# Mutating a minibinder against a DinB family protein

The target is a DinB family protein from Mucilaginibacter.

Target sequence: MNNAIDLIRQPRRFLLGMITELSLEQLNRIPAGFNNNIAWNLGHMVASQQNICYLRGGVDLKVDVAFWDLYKSGTRPEREFGADDMAIIQTLFTSTLDQLEADLTTELFDNYTPWTTRYGVAITNVHEAVQFLPFHDGLHLGVISSMKRLV

Starting binder: RPPFELSEDDEDRLLLEFQELRRRATGPDASFDALFARLRDYAARNGISLEGLDNFRAPLREYHDRNF

Here is the predicted structure of the unmutated complex.
């Protein structure tokens, strides 16, 4: 049986495979009608997992604040992303899920503060946050799939 | 006039700064009122609506109380 983290991990593996053929130039291209690029959307999926599970849970981010600042909701690419940026994102796709899976077995999130997302979904504990992440990842996978056709 | 609501993005910015302010604060400076006053200064410097922050006060107090 797949656990809730597998519903996040497996589509992320699929996504990394889907973009393997793309060059850095393609990853950085902002297609007509968009305000960001594929590279930003990949980083954003990591930043959002941190935001939704850790920041909203009253817990310190498990990524550098500088990384979070580059990719958090409401930002756009501030610079061209290089091979080192993409390597960091690829590593974090796995390592932040491994960390979350470990942290879910502890008391770290016991004081998760309820909130309602911009989509109208109430999240009242970290397990509901984890259940929300596949939806959020799916939104960005859909955006990336569309951008890929234009780059 | 309906009160200005913060965007989710600005809420996230405020929560991160609030954690940092709380981490640094000691004694009476760690009270919610003291932290909120410092957060207001942050919002002003960073172009975040002060009316929006005031509307976020109650959710932020709950965040503080749960994590204190």
């Amino acid at each position: 049986m797949n656990n809730a983290i597998d519903l996040i991990r497996q589509p992320r593996r699929f996504l990394l495979g889907m973009i393997t053929e793309l060059s850095l130039e393609q990853l950085n291209r902002i297609p007509a009608g968009f305000n960001n690029n594929i590279a930003w959307n990949l980083g954003h999926m990591v930043a959002s997992q941190q935001n939704i599970c850790y920041l909203r849970g009253g817990v310190d981010l498990k990524v550098d604040v500088a990384f979070w600042d580059l990719y958090k909701s409401g930002t756009r690419p501030e610079r061209e992303f290089g091979a080192d940026d993409m390597a960091i994102i690829q590593t974090l796709f796995t390592s932040t899920l491994d960390q979350l899976e470990a942290d879910l077995t502890t008391e770290l999130f016991d004081n998760y503060t309820p909130w309602t997302t911009r989509y109208g979904v109430a999240i009242t504990n970290v397990h509901e946050a984890v259940q929300f992440l596949p939806f959020h990842d799916g939104l960005h996978l859909g955006v990336i799939s569309s951008m890929k056709r234009l780059v | 006039r309906p009160p200005f609501e913060l965007s989710e993005d600005d809420e996230d910015r405020l929560l991160l700064e609030f954690q940092e302010l709380r981490r640094r604060a000691t004694g009476p400076d760690a009270s919610f009122d003291a932290l909120f006053a410092r957060l207001r200064d942050y919002a002003a410097r960073n172009g975040i609506s002060l009316e929006g922050l005031d509307n976020f006060r109650a959710p932020l107090r709950e965040y503080h109380d749960r994590n204190f």

Every structure and binding outcome here is a computed prediction, not a measurement.

## Helix 3 and the interface rim

Problem: What is the verdict on the binder mutation R66H?

Solution: Unfavourable, with weaker predicted binding. In helix 3, Arg66 hydrogen-bonds to target Asn111 and the Tyr112 backbone and lies against Thr113 and Pro114. The histidine candidate cannot be placed reliably, so the starting binder remains the reference, the best design so far.

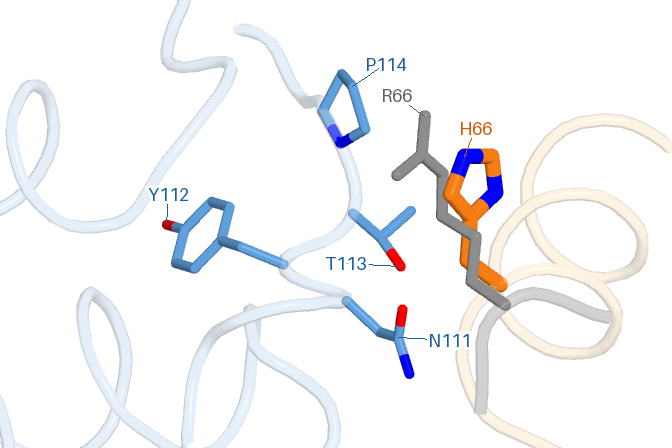
R66H, with the old side chain gray, the new one orange, and target Asn111, Tyr112, Thr113 and Pro114 blue. These views use one predicted model apiece and draw its polar contacts as dashes; some don't hold up in repeat predictions, and the text doesn't count them.

Problem: Does E20Q, in helix 1, reduce the binder's affinity?

Solution: No, it raises predicted affinity and joins the reference. Glu20 has no lasting target contact and Gln20 only grazes target Val65, so the contacts do not explain the gain.

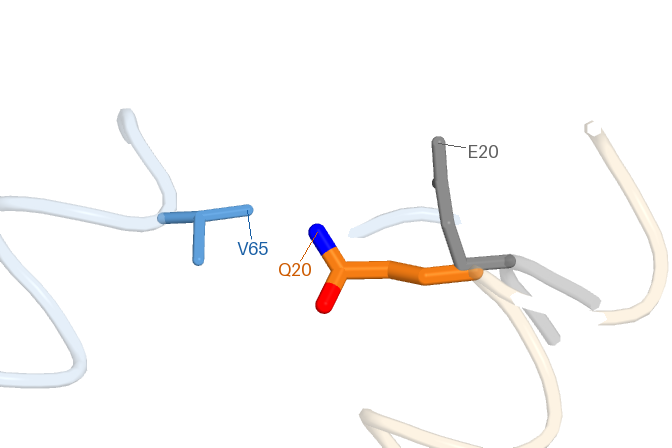
E20Q beside target Val65.

## Around target Asn51 and Arg56

Problem: What is the binding outcome of D12E?

Solution: A predicted reduction. In helix 1, Asp12 hydrogen-bonds to target Asn51, touches Trp68 and forms a salt bridge with Arg56. The longer glutamate keeps Asn51 and reaches target Ser73 but loses Arg56 and Trp68, suggesting that the placement of the charge matters.

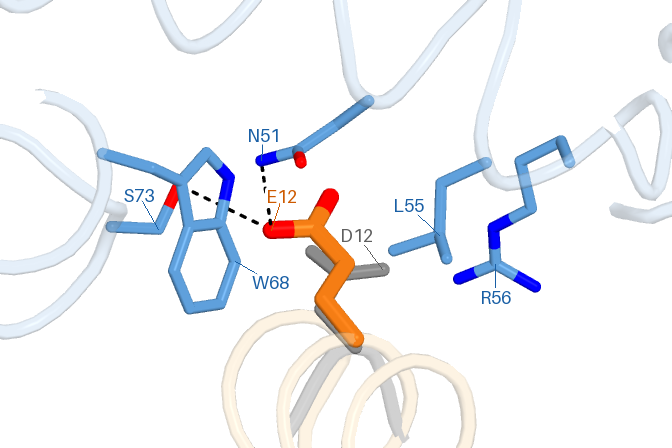
D12E among target Asn51, Arg56, Trp68 and Ser73.

Problem: Is binding better after D12A, or not?

Solution: It is predicted to be worse. Alanine still touches target Trp68 but cannot replace the carboxylate's bonds to Asn51 and Arg56, the likely cost. Asp12 stays.

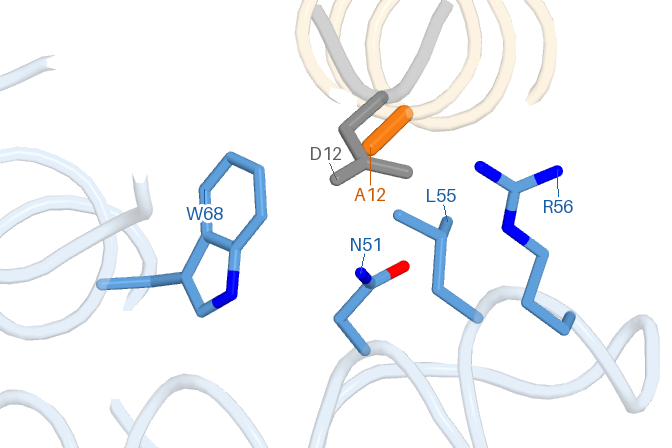
D12A with target Asn51, Arg56 and Trp68.

## The end of helix 3

Problem: Does N67H improve complementarity at the interface?

Solution: Yes, modelled binding improves, and the reference now carries E20Q and N67H. Like Asn67, histidine contacts target Gly58 and hydrogen-bonds to Thr113. It adds hydrogen bonds to the target's Gly57 and Asn111 backbones, so it may bridge these loops better.

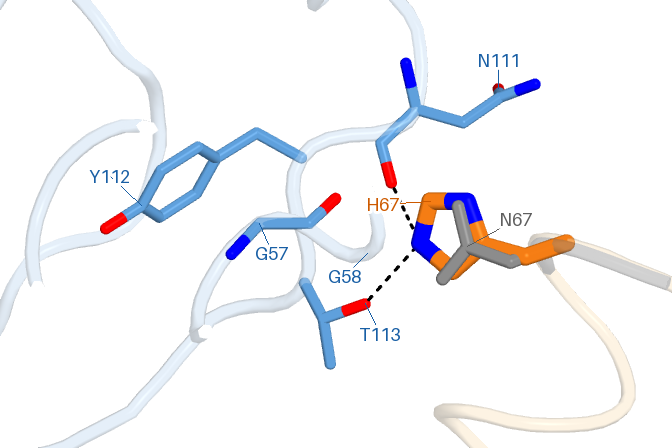
N67H with target Gly57, Gly58, Asn111 and Thr113.

## Along helix 1

Problem: With His67 in place, does the D12E candidate outperform the reference?

Solution: No, it is predicted to underperform. Glu12 keeps the hydrogen bond to target Asn51 but again gives up the Arg56 salt bridge and Trp68 contact.

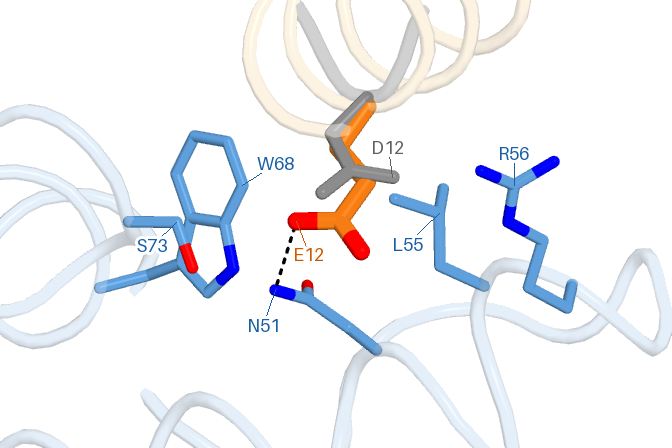
D12E near target Asn51, Arg56 and Trp68.

Problem: What is the verdict on E11Q, D12E and L16F together?

Solution: Neutral. Predicted binding is about the same, and the reference stands. Gln11 replaces Glu11's salt bridge to target Arg56 with a hydrogen bond, while Glu12 loses Arg56 and gains target Ser73. Phe16 keeps leucine's contacts with target Leu55, Val65 and Trp68 and adds Leu61. The other mutations may offset the cost of D12E.

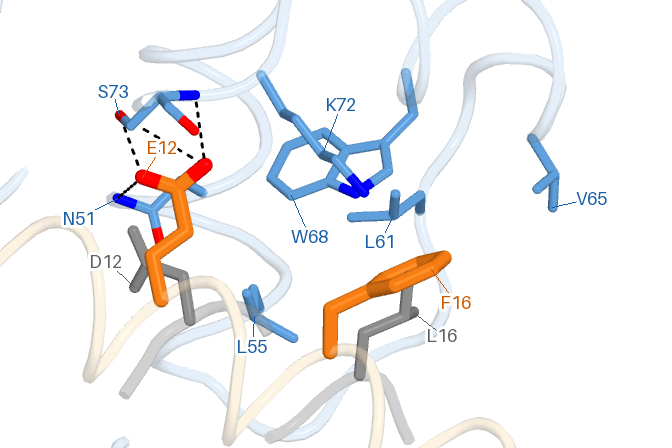
D12E and L16F with target Asn51, Leu55, Leu61, Val65, Trp68 and Ser73.

Problem: Does E11K reduce affinity for the target?

Solution: Yes, predicted affinity falls sharply, and no dependable binding arrangement emerges. Glu11 pairs with target Arg56, whose positive charge would probably repel lysine.

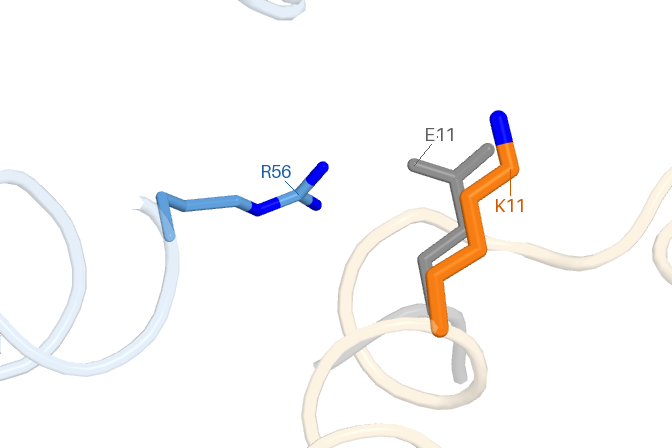
E11K beside target Arg56.

Problem: What is the binding outcome of E8R, R23M and E62P?

Solution: A large predicted reduction, with the binder's placement uncertain. Glu8 forms a salt bridge with target Arg118, Arg23 pairs with target Asp60, and Glu62 brushes target Pro114. Charge reversal, a lost ion pair or proline in helix 3 could each contribute.

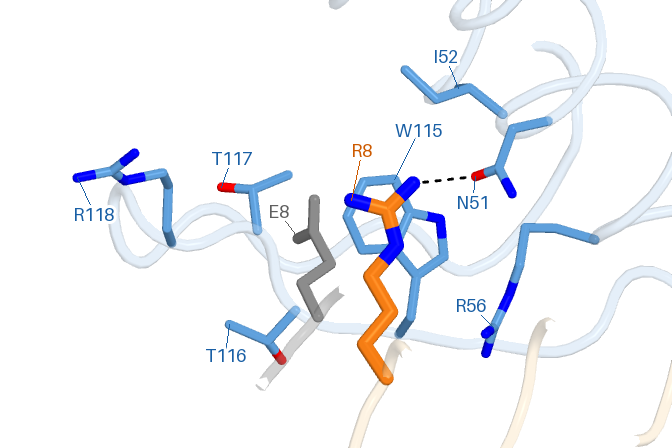
E8R with target Arg56, Trp115 and Arg118.

Problem: Is binding better after E8A alone, or not?

Solution: It is predicted to be far worse. Besides its salt bridge, Glu8 hydrogen-bonds to the target's Arg118 backbone and rests against Trp115. Alanine loses all of this and merely skims target Arg56, suggesting that Glu8 is an anchor.

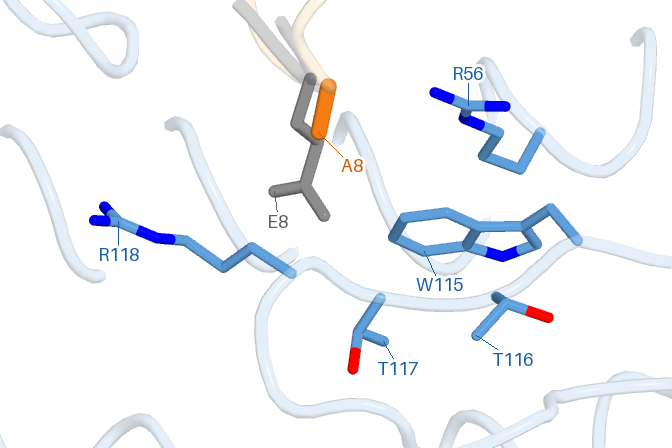
E8A near target Arg56, Trp115 and Arg118.

Problem: Does E8D improve complementarity with the target?

Solution: No, modelled binding worsens greatly. Aspartate keeps the bond to the target's Arg118 backbone and touches Thr117, but loses Trp115 and the salt bridge. Binder Asp9 also loses its bridge to Arg118. Glutamate's reach appears necessary along with its charge.

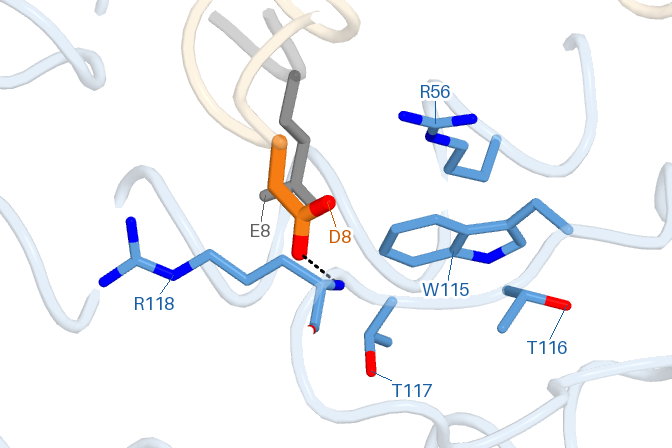
E8D with target Trp115, Thr117 and Arg118.

Problem: Does the L15M candidate outperform the reference?

Solution: No, it falls far short in predicted binding. Leu15 nestles against target Leu55 and Arg56. Branched leucine may fit better than flexible methionine, but the candidate's contacts are too uncertain to confirm this.

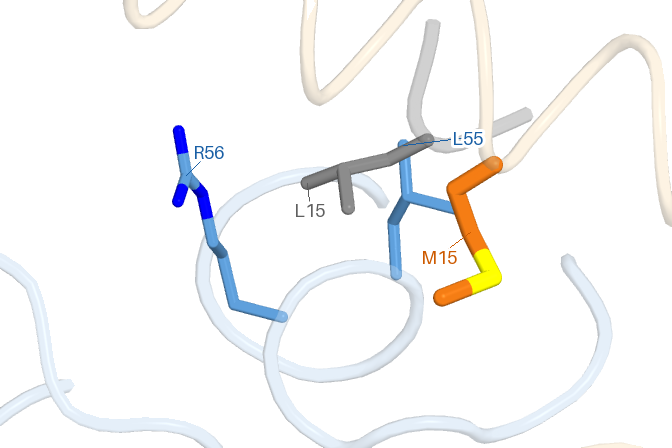
L15M beside target Leu55 and Arg56.

Problem: What is the verdict on D12F?

Solution: Strongly unfavourable, with much weaker predicted binding and no reliable placement. Phenylalanine cannot reproduce Asp12's polar bonds to target Asn51 and Arg56, and its ring may crowd the site.

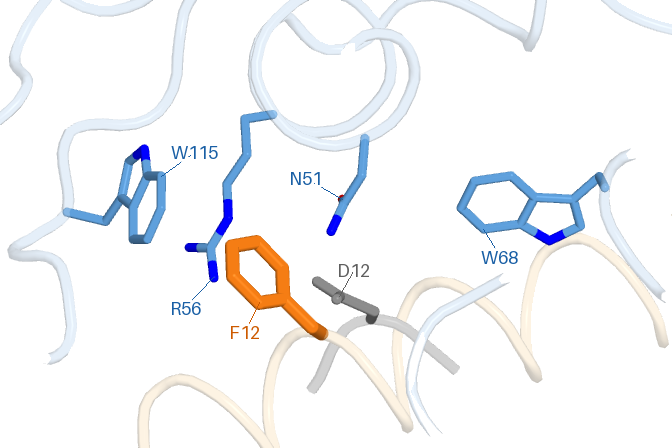
D12F among target Asn51, Arg56, Trp68 and Trp115.

## Across helices 1 and 3

Problem: Do L16F, R66Y and H67Y together reduce affinity?

Solution: Yes, predicted affinity drops steeply, and the complex is uncertain. Bulky tyrosines may disrupt the hydrogen bonds from Arg66 and His67 to the target's Asn111–Thr113 loop. Phe16 is tolerated in an earlier combination, but no mutation is isolated here.

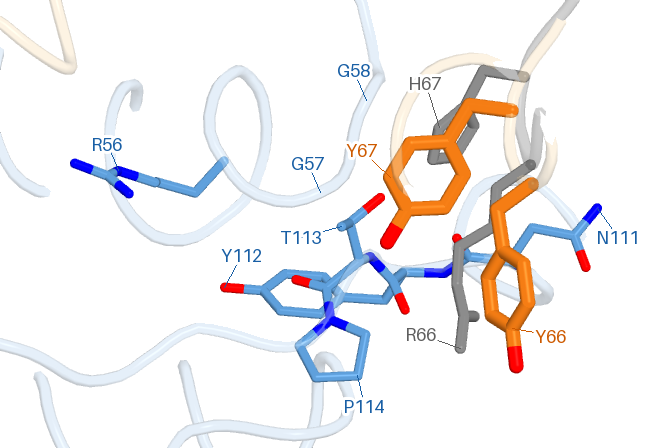
H67Y and R66Y overlaid on the reference's pose, with target Gly58, Asn111, Tyr112 and Thr113.

Problem: What is the binding outcome of L16P, R23Q and Y63L?

Solution: A large computed reduction, without a trustworthy pose. Proline may distort helix 1 where Leu16 meets the target, and Gln23 lacks the charge that pairs with target Asp60. Leu63 removes a tyrosine that hydrogen-bonds to the target's Leu55 backbone and touches Gly58 and Thr113. These effects cannot be separated.

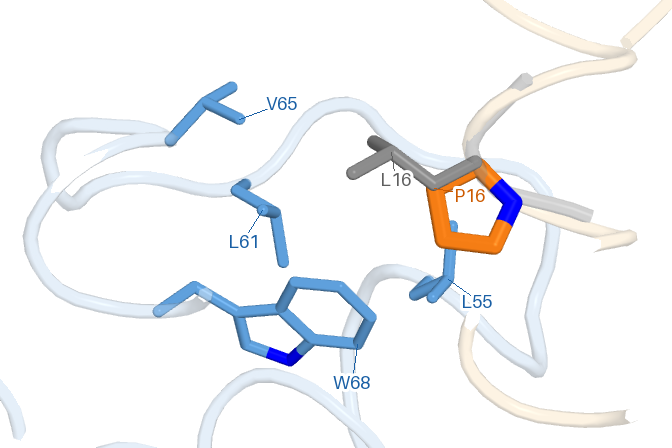
L16P overlaid on the reference's pose, with target Leu55, Leu61, Val65 and Trp68.

Problem: Is binding better after E8K, Q20R and H67M, or not?

Solution: It is predicted to be much worse, with no clear binding arrangement. Lys8 could repel target Arg118, Met67 lacks histidine's hydrogen-bonding ring, and Arg20 adds charge near target Val65. Any of these may contribute.

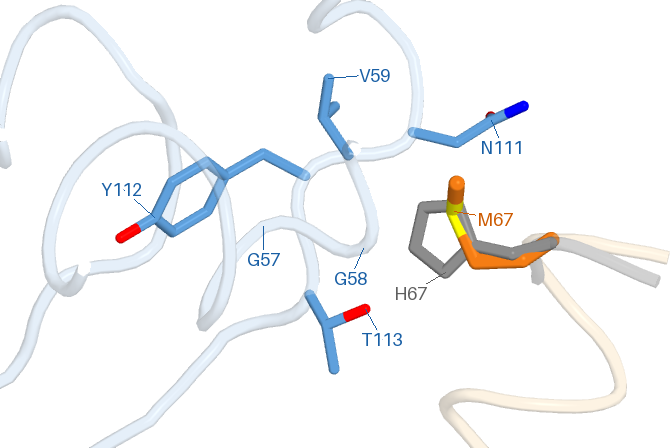
H67M overlaid on the reference's pose, with target Gly57, Gly58, Asn111 and Thr113.

Problem: Do E11Q, L16F and F18L improve complementarity?

Solution: Yes, predicted binding improves, and all three join the reference. Gln11 trades the salt bridge to target Arg56 for a hydrogen bond. Phe16 extends the contact with target Leu55, Val65 and Trp68 to Leu61, plausibly covering this hydrophobic patch better. Neither Phe18 nor Leu18 contacts the target consistently. Unlike the earlier neutral combination, this candidate retains Asp12 and its salt bridge, though no single mutation can take the credit.

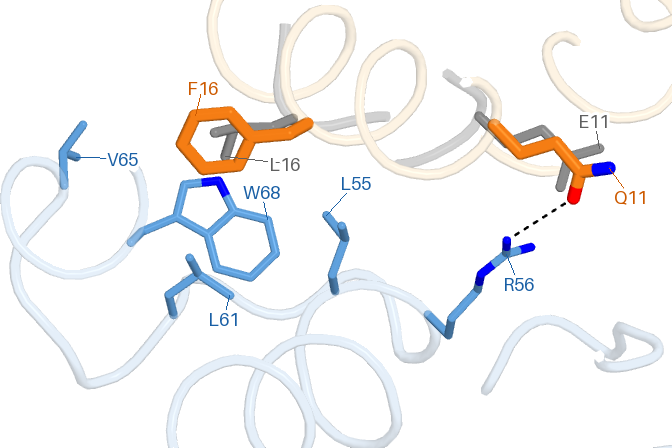
L16F and E11Q with target Leu55, Arg56, Leu61, Val65 and Trp68.

## The whole interface

The best design carries E11Q, L16F, F18L, E20Q and N67H. It is predicted to bind far better than the starting binder, with a confidently modelled interface.

Final binder: RPPFELSEDDQDRLLFELQQLRRRATGPDASFDALFARLRDYAARNGISLEGLDNFRAPLREYHDRHF

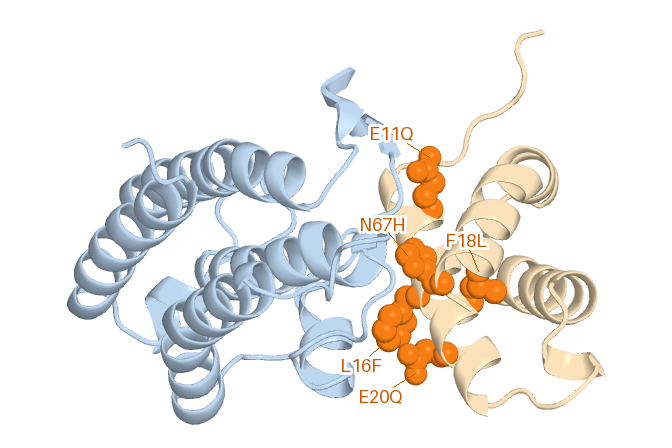
The final complex, with the target pale blue, the binder pale orange and the mutated side chains as orange spheres.

On binder helix 1, the predictions favour acids of particular lengths: glutamate at position 8 for target Arg118 and Trp115, and aspartate at 12 for target Asn51 and Arg56. They favour leucine at 15 and, at least in combination with Leu18, neutral Gln11 beside target Arg56 and aromatic Phe16 on the hydrophobic patch. On helix 3, they favour Arg66 and His67, which hydrogen-bond to the target's loops. Binder Tyr63 also holds its contacts, though it is never mutated alone.

The predictions argue against lysine at 11, methionine at 15, histidine at 66, and removing or resizing the acids at 8 and 12. Helix prolines, positive charge at 8 and tyrosines at 66 and 67 also look risky, on the evidence of combined mutations only.